Fitting a helical minibinder to a cupin surface

How do you grip a surface made largely of loops, where prolines and glycines offer little bulk and charged groups are already well served by water? That is the problem at this site on a cupin domain-containing protein from a Deltaproteobacteria bacterium. Our binder has 87 residues and faces it with two helices. Plausible as they may look, the structures and binding effects here are all computed predictions, and none is measured.

Here is the target: MKFIRLYSGDDGQSHFEELERSEGSALFSKLESATAVVFKNDPAPHLVEWHPAPRRQYMITLSGSVDIRIADGTVKTFGPGDVLLAEDLTGQGHTAVAKNWVRAFVHLD

And here is the starting binder: GFEDFSPAHQKFMNNNIREDLEEVIEATKNGIEGTKQYIEENKQALAKESSEQKAAKIRKIISGETAALAKAQQTLARLQEKLKQYQ

The two are predicted to dock like this:
Amino acid sequence: MKFIRLYSGDDGQSHFEELERSEGSALFSKLESATAVVFKNDPAPHLVEWHPAPRRQYMITLSGSVDIRIADGTVKTFGPGDVLLAEDLTGQGHTAVAKNWVRAFVHLD
Amino acid sequence: GFEDFSPAHQKFMNNNIREDLEEVIEATKNGIEGTKQYIEENKQALAKESSEQKAAKIRKIISGETAALAKAQQTLARLQEKLKQYQ
Repeated sequence: MKFIRLYSGDDGQSHFEELERSEGSALFSKLESATAVVFKNDPAPHLVEWHPAPRRQYMITLSGSVDIRIADGTVKTFGPGDVLLAEDLTGQGHTAVAKNWVRAFVHLD
Repeated sequence: GFEDFSPAHQKFMNNNIREDLEEVIEATKNGIEGTKQYIEENKQALAKESSEQKAAKIRKIISGETAALAKAQQTLARLQEKLKQYQ
């Protein structure tokens, strides 16, 4: 299971941080407030373009997969049960290439 | 796939894609403005900085953020063009 943070660096680019290995991670046993949840199964053709996250949110893949790419060429694939904390709100952002991707977004702000 | 749904359902899914694209465009605009503000703040900090070591770090931040800004502006143009496909 992947649990990955995606954030904006001071170099203007998105970076990955592996939360399941990070000291001080808020992943487990921590109560968090959320404002909304949305389930989506559309093809997501618009997300292949570079974009920042629209807000702080979790993305949880329920079926299929999505490949998330950042500017240094690193790609991480999020399949069923993988979680992305998307908070790259500025800079170039990331791309997303989906394969039959069913997902939930949990809005944090 | 998409073509396996009724015409009404396909229209619903296309509307959802268009709304998400509008959201991404707005996020990109907000990100561009945030990046511009961060660059301006760092330029003001640079003008007041007397330490050459700290000044060099600030210049590097400005340089990286300026390059990212240019790419974000190109992305916005491509997203706005793509939006026309869903009008």

On the binder's first helix, Asp20 and Glu23 form salt bridges with the target's Lys40 and Arg55, and Thr35 hydrogen-bonds to the backbone of target Gly91. The second helix runs past the target's Asp10, Gly12, Gln92, Trp50 and Glu49. Each design is built from the best one so far, which I call the template, and is judged against it. Mutations are always in the binder.

We begin with leucine in place of Phe5, a loop residue with no lasting hold on the target. Per the model, binding moves neither up nor down to any real degree. Leucine finds no partner either, which probably explains the indifference, and we keep the starting template.

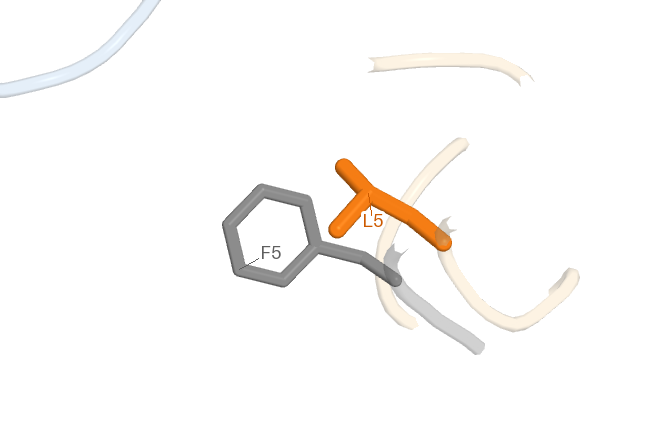
Leucine in place of Phe5, with the old side chain gray and the new one orange; target residues, blue in the close-ups, are too distant to appear here. The close-ups each come from a single predicted structure, whose polar contacts are dashed; the text follows the consensus of the predictions, so the two can differ.

Next comes serine in place of Gly64, which grazes target Asp11 from the second helix. Introduced into this binder, it has essentially no predicted effect on binding. Serine does settle against Asp11, so there seems to be room for a small side chain but little reward. The template stands.

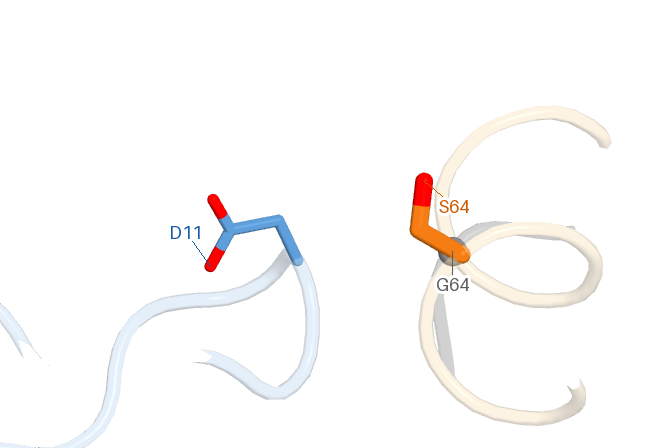
Serine in place of Gly64, beside target Asp11.

A turn along that helix, we have glutamine in place of Ala68, whose methyl group rests on target Gly12. Owing to this mutation, the modelled complex weakens greatly. No reliable arrangement of the two proteins emerges, so I can only infer that glutamine is too long for so close an approach to the target's backbone. Alanine stays.

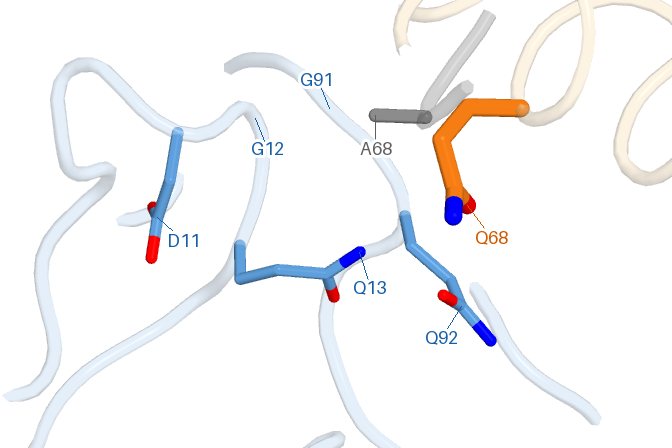
Glutamine in place of Ala68, with target Asp11, Gly12, Gln13, Gly91 and Gln92.

Now take isoleucine in place of Val24, lysine in place of both Gly31 and Gly64, and leucine in place of Lys71. Val24 meets target His51 and Lys71 meets target Gln92, while Gly31 skims the target's Leu89 to Gly91 and Gly64 skims its Asp11. The predicted outcome is a loss of binding. The binder shifts: Ile24 still meets His51, Lys31 bonds to the Leu89 backbone, Leu71 lies on Gly91 and Gln92, and Lys64 has no regular partner. Despite new polar links elsewhere, binder Thr35 loses its hydrogen bond and Ile61 leaves target Asp10. Long side chains replacing glycines may force the move, but no single mutation can be blamed, and none is kept.

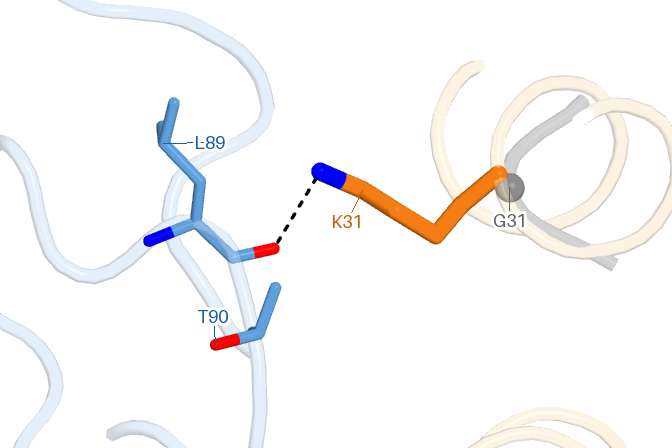
Lysine in place of Gly31, near target Leu89 and Thr90, with the old binder overlaid on the new pose.

Consider leucine in place of Ala27, which sits against target Pro54. If this mutation is introduced, binding is expected to weaken. Leucine goes to target His51 instead, and the binder repositions, breaking the salt bridge from its Asp20 to target Lys40. Other contacts form, but apparently do not repay the loss of a close fit against proline. The template is unchanged.

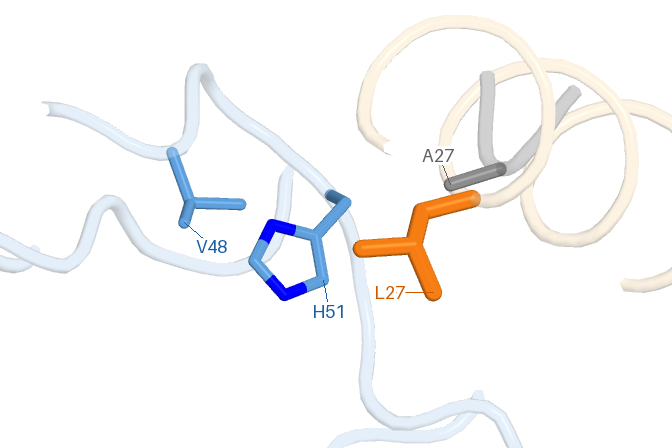
Leucine in place of Ala27, near target Val48 and His51, with the old binder overlaid on the new pose.

Another design has asparagine in place of Val24, serine in place of Ala27, and arginine in place of both Asn30 and Glu65. Of the old residues, Asn30 is free, and the others touch the target's His51, Pro54 and Asp10, respectively. The computed verdict is that the set seems to hurt binding. In a shifted complex, Ser27 bonds to the backbone of target Pro52, Arg30 leans on that proline, and Asn24 is disengaged. Arg65 turns to the target's Trp50 and the backbone of its Ala71. These contacts do not readily explain the loss, and the design is set aside.

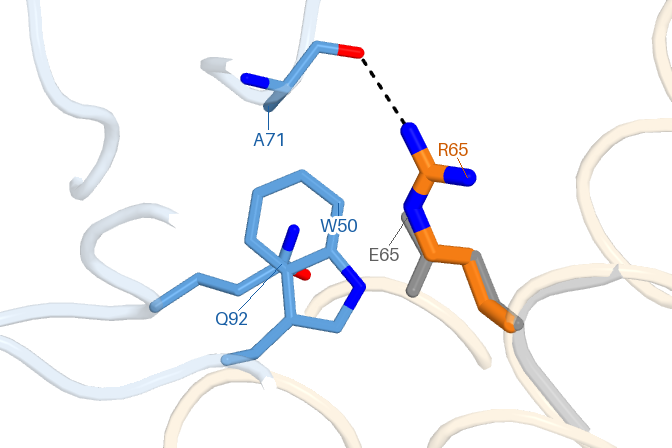
Arginine in place of Glu65, with target Trp50, Ala71 and Gln92, and the old binder overlaid on the new pose.

What about isoleucine in place of Tyr38, a first-helix residue that only brushes target Asp10? Per the model, binding moves sharply upward. Isoleucine nestles against target Thr90, suggesting that a smaller side chain fits this loop where the aromatic ring could not. This design becomes the template.

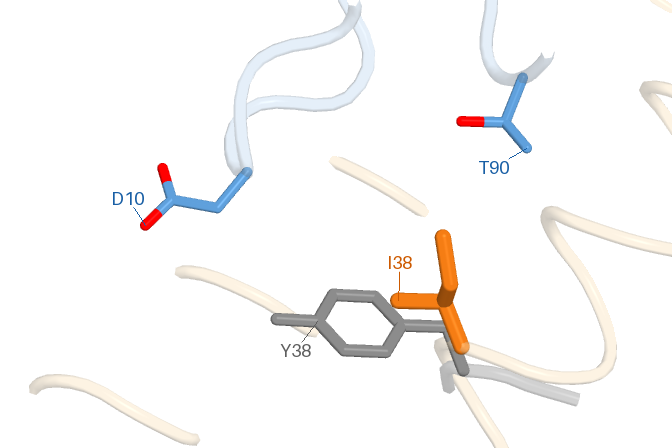
Isoleucine in place of Tyr38, with target Asp10 and Thr90.

Onto it go leucine in place of Phe5, asparagine in place of both Val24 and Thr75, and glutamine in place of Ile38. Beforehand, Phe5 is free, Val24 touches target His46 and His51, Thr75 grazes target Trp50, and Ile38 meets Thr90. Together these mutations improve predicted binding. Gln38 keeps Thr90, Asn24 keeps His51, Asn75 rests on Trp50, and Leu5 just reaches target Ala44. The binder's Phe12 and Met13 also close onto target Pro43, and its Asn16 bonds to the backbone of target Asn41. That added packing may outweigh the losses, including the salt bridge from binder Arg78 to target Glu49. The credit belongs to the group, which is our new template.

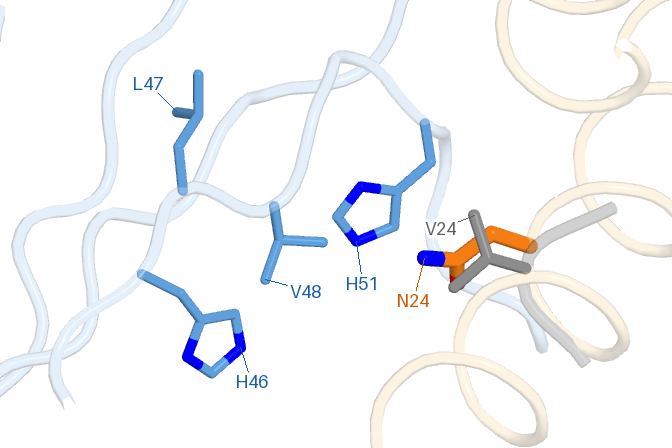
Asparagine in place of Val24, with target His46, Leu47, Val48 and His51.

Now we have tryptophan in place of Glu23, which lies along target Pro54 and pairs with target Arg55. With this mutation, the modelled complex weakens severely. The indole makes only glancing contact with target Lys40. Most likely the neutral ring cannot replace a carboxylate that offered both fit and opposite charge, so glutamate remains.

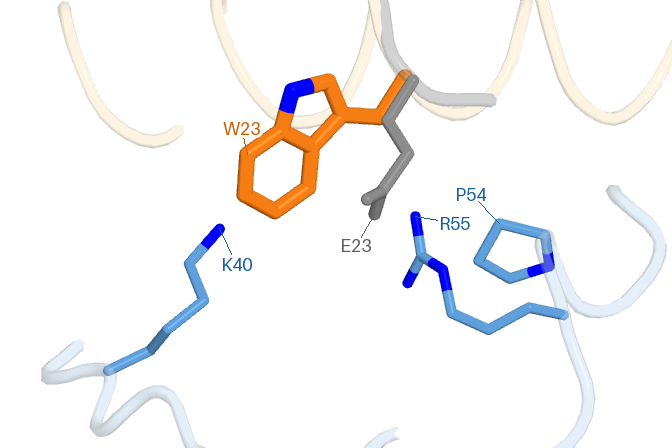
Tryptophan in place of Glu23, with target Lys40, Pro54 and Arg55.

The next design carries leucine in place of Thr28, tyrosine in place of Glu65, isoleucine in place of Asn75, and glycine in place of Arg78. Thr28 lightly touches target His51 and Pro52, Glu65 skirts target Asp10 through Gly12, and Asn75 and Arg78 rest on target Trp50 and Glu49. The predicted outcome is a large loss of binding. Leu28 meets Pro52, Ile75 keeps Trp50, and Tyr65 covers Asp10 and Gly12 while bonding to the backbone of target Gly9. But Glu49 loses both Arg78 and a salt bridge with binder Lys82. That, along with glycine's tendency to loosen helices, could be the cost, though the mutations are not separated. We keep none.

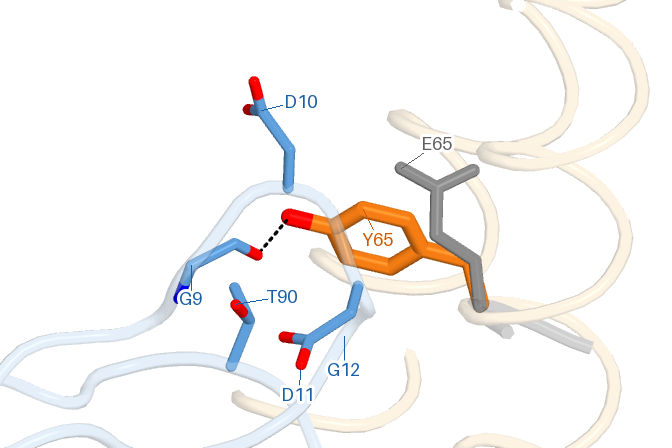
Tyrosine in place of Glu65, with target Gly9 through Gly12 and Thr90.

Leucine in place of Ala27 returns on the current template, where alanine still faces target Pro54. If it is introduced here, binding is expected to fall steeply. Leucine touches both Pro54 and target His51, yet the binder's Phe12 and Met13 come away from target Pro43. The extra bulk plausibly levers the helix off the surface, and we retain alanine.

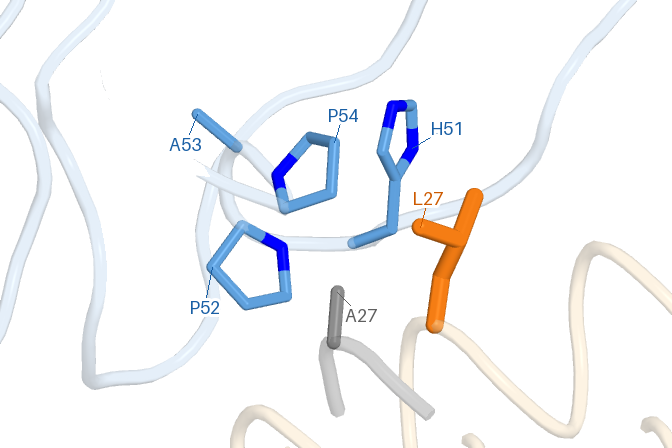
Leucine in place of Ala27, with target His51 through Pro54.

Near the binder's amino terminus, take leucine in place of Phe2, which lies on target Ala44. This one seems not to matter for predicted binding. Leucine makes a fainter contact with Ala44, so that bit of packing probably contributes little. The template carries on with phenylalanine.

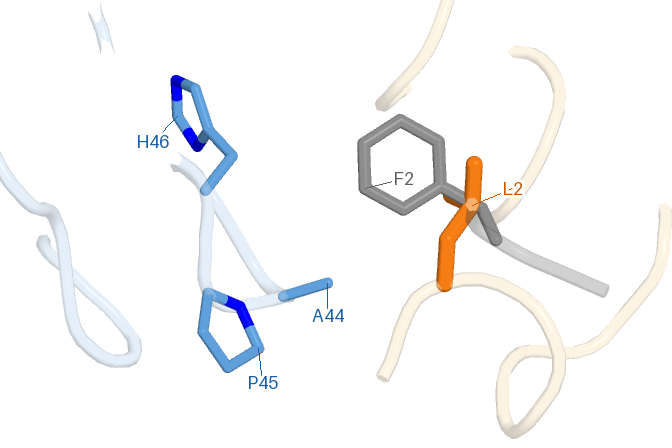
Leucine in place of Phe2, with target Ala44, Pro45 and His46.

Then comes tyrosine in place of Thr35, the hydrogen-bonding partner of the target's Gly91 backbone. Per the model, binding moves far downward. Tyrosine bonds to the backbones of target Gly12 and Gly91 and presses on target Thr90, but binder Ile61 loses target Asp10, and binder Arg78 and Lys82 lose their links to target Glu49. The ring appears to win local contacts at the expense of the second helix. Threonine stays.

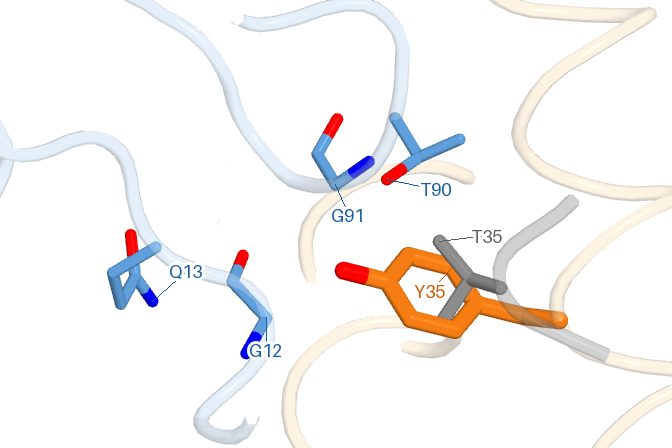
Tyrosine in place of Thr35, with target Gly12, Gln13, Thr90 and Gly91.

Now combine aspartate in place of Met13, arginine in place of Ala68, threonine in place of Lys71, and histidine in place of Lys82. Met13 spans the target's Asp42, Pro43, Ala44 and His46, and the others engage its Gly12, Gln92 and Glu49, respectively. In this binder, the combination badly impairs predicted binding. The binder cannot be placed with confidence, so new contacts are unknown. A carboxylate near Asp42 and a bulky arginine against Gly12 are both reasonable suspects. The template holds.

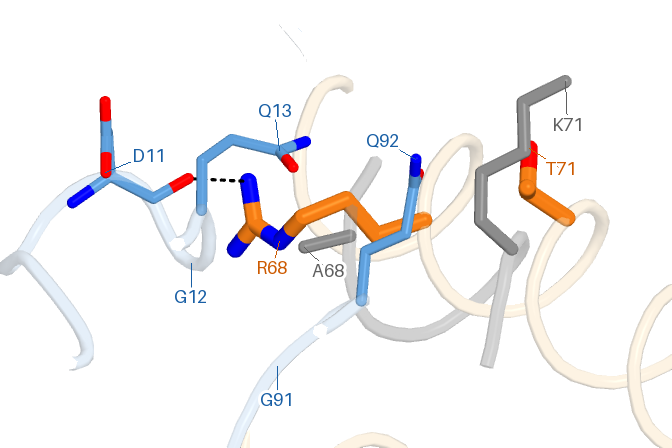
Arginine in place of Ala68 and threonine in place of Lys71, with target Asp11 through Gln13, Gly91 and Gln92.

We revisit glutamine in place of Ala68, alone on the present template, where alanine again sits on target Gly12. Owing to the mutation, the computed complex weakens. Glutamine keeps Gly12 and hydrogen-bonds to target Gln13, but binder Thr35 and Lys71 let go of target Gly91 and Gln92. Crowding is again the likely reason, and the mutation is dropped.

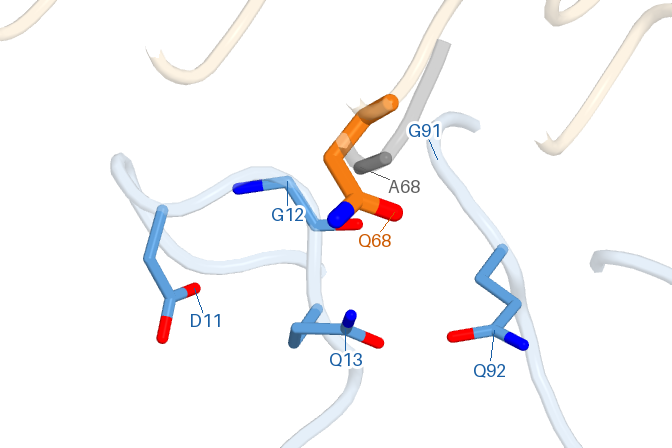
Glutamine in place of Ala68, with target Gly12, Gln13, Gly91 and Gln92.

Next is lysine in place of Glu65, which hovers at the edge of the target's Asp10, Asp11 and Gly12. The predicted outcome is a gain in binding. Lysine lies against Asp10, and although no salt bridge appears, reversing the charge beside an acidic loop probably relieves repulsion. Arginine here belonged to a poorer design, but it came with other mutations and pointed elsewhere. Lys65 joins the template.

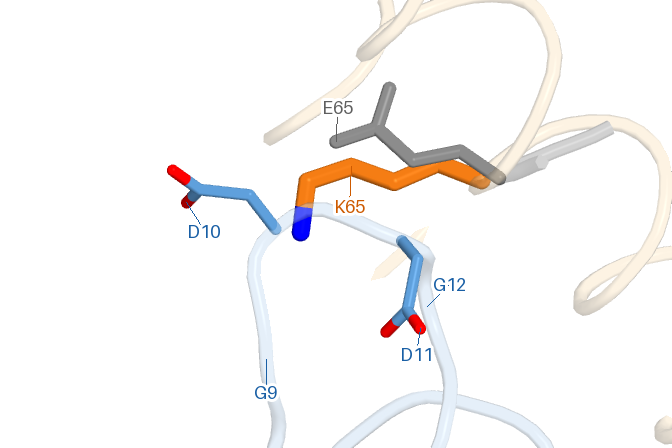
Lysine in place of Glu65, with target Gly9, Asp10, Asp11 and Gly12.

Here we have isoleucine in place of Met13, leucine in place of Ala27, threonine in place of Gly34, and asparagine in place of Arg78. Met13 covers the patch around target Pro43 and Ala27 meets target Pro54, while Gly34 and Arg78 only graze target Thr90 and Glu49. If these are introduced, binding is expected to weaken drastically. There is no dependable structure to inspect. Leu27 is a suspect, given its showing alone, but the others may contribute, and all are discarded.

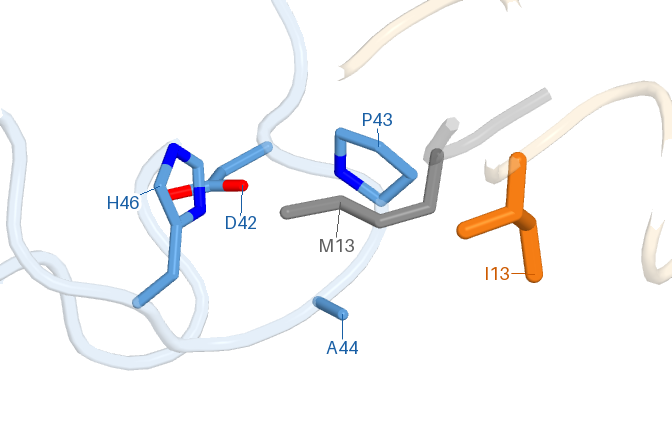
Isoleucine in place of Met13, with target Asp42, Pro43, Ala44 and His46.

Consider leucine in place of Gly1, which brushes target Ala44 and Pro45. It seems to make no real difference to modelled binding. Leucine hardly reaches Pro45, while binder Phe2 gains target Ala44 and binder Leu5 gives up target Pro43, perhaps an even trade in a pliable loop. Glycine is retained.

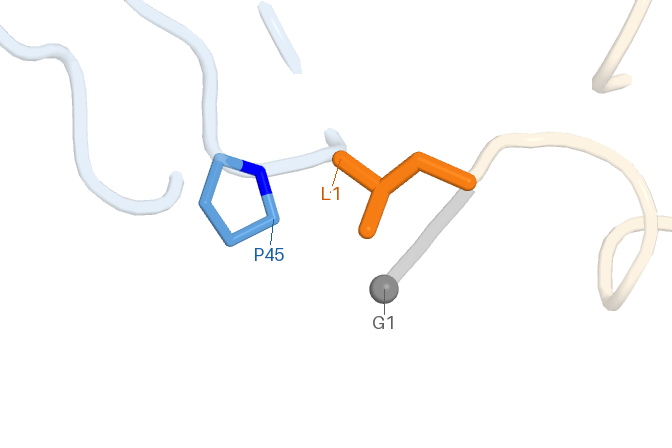
Leucine in place of Gly1, near target Pro45, with the old binder overlaid on the new pose.

The best design overall is therefore the template that gained Lys65: GFEDLSPAHQKFMNNNIREDLEENIEATKNGIEGTKQQIEENKQALAKESSEQKAAKIRKIISGKTAALAKAQQNLARLQEKLKQYQ

Relative to the start, it has leucine in place of Phe5, asparagine in place of Val24, glutamine in place of Tyr38, lysine in place of Glu65, and asparagine in place of Thr75. Its predicted binding is far better, and its interface is modelled with confidence.

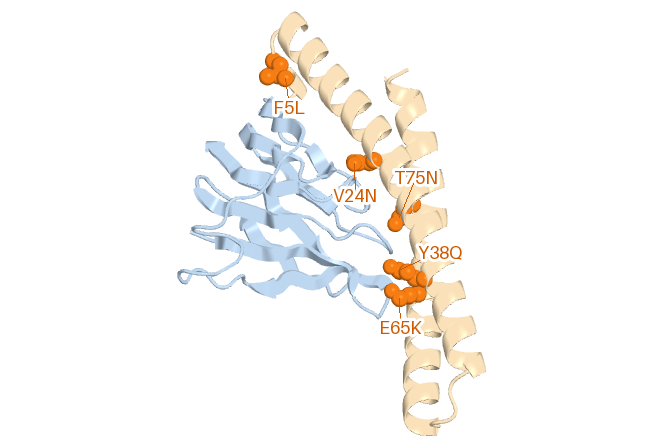
The whole final complex, with the target pale blue, the binder pale orange, and side chains that differ from the start as orange spheres.

So what does this target want? Along the binder's first helix, the predictions favor nonpolar Phe12 and Met13 over target Pro43, Asn16 bonding to the backbone of target Asn41, and acidic residues at 20 and 23 facing target Lys40 and Arg55. They favor a medium-sized side chain at 38, isoleucine or glutamine, against target Thr90. On the second helix, they favor lysine at 65 beside target Asp10, with binder positions 61, 71, 75 and 79 seated on the target's Asp10, Gln92, Trp50 and Glu49. The asparagines at 24 and 75 are supported only as part of a group, and single mutations near the amino terminus matter little.

Above all, the predictions favor small residues where the helices come closest: Ala27 at target Pro54, Thr35 at target Gly91, and Ala68 at target Gly12. They argue against adding bulk there, or giving up the charge of Glu23. On this surface, a larger side chain can gain contacts of its own while costing the binder its fit elsewhere.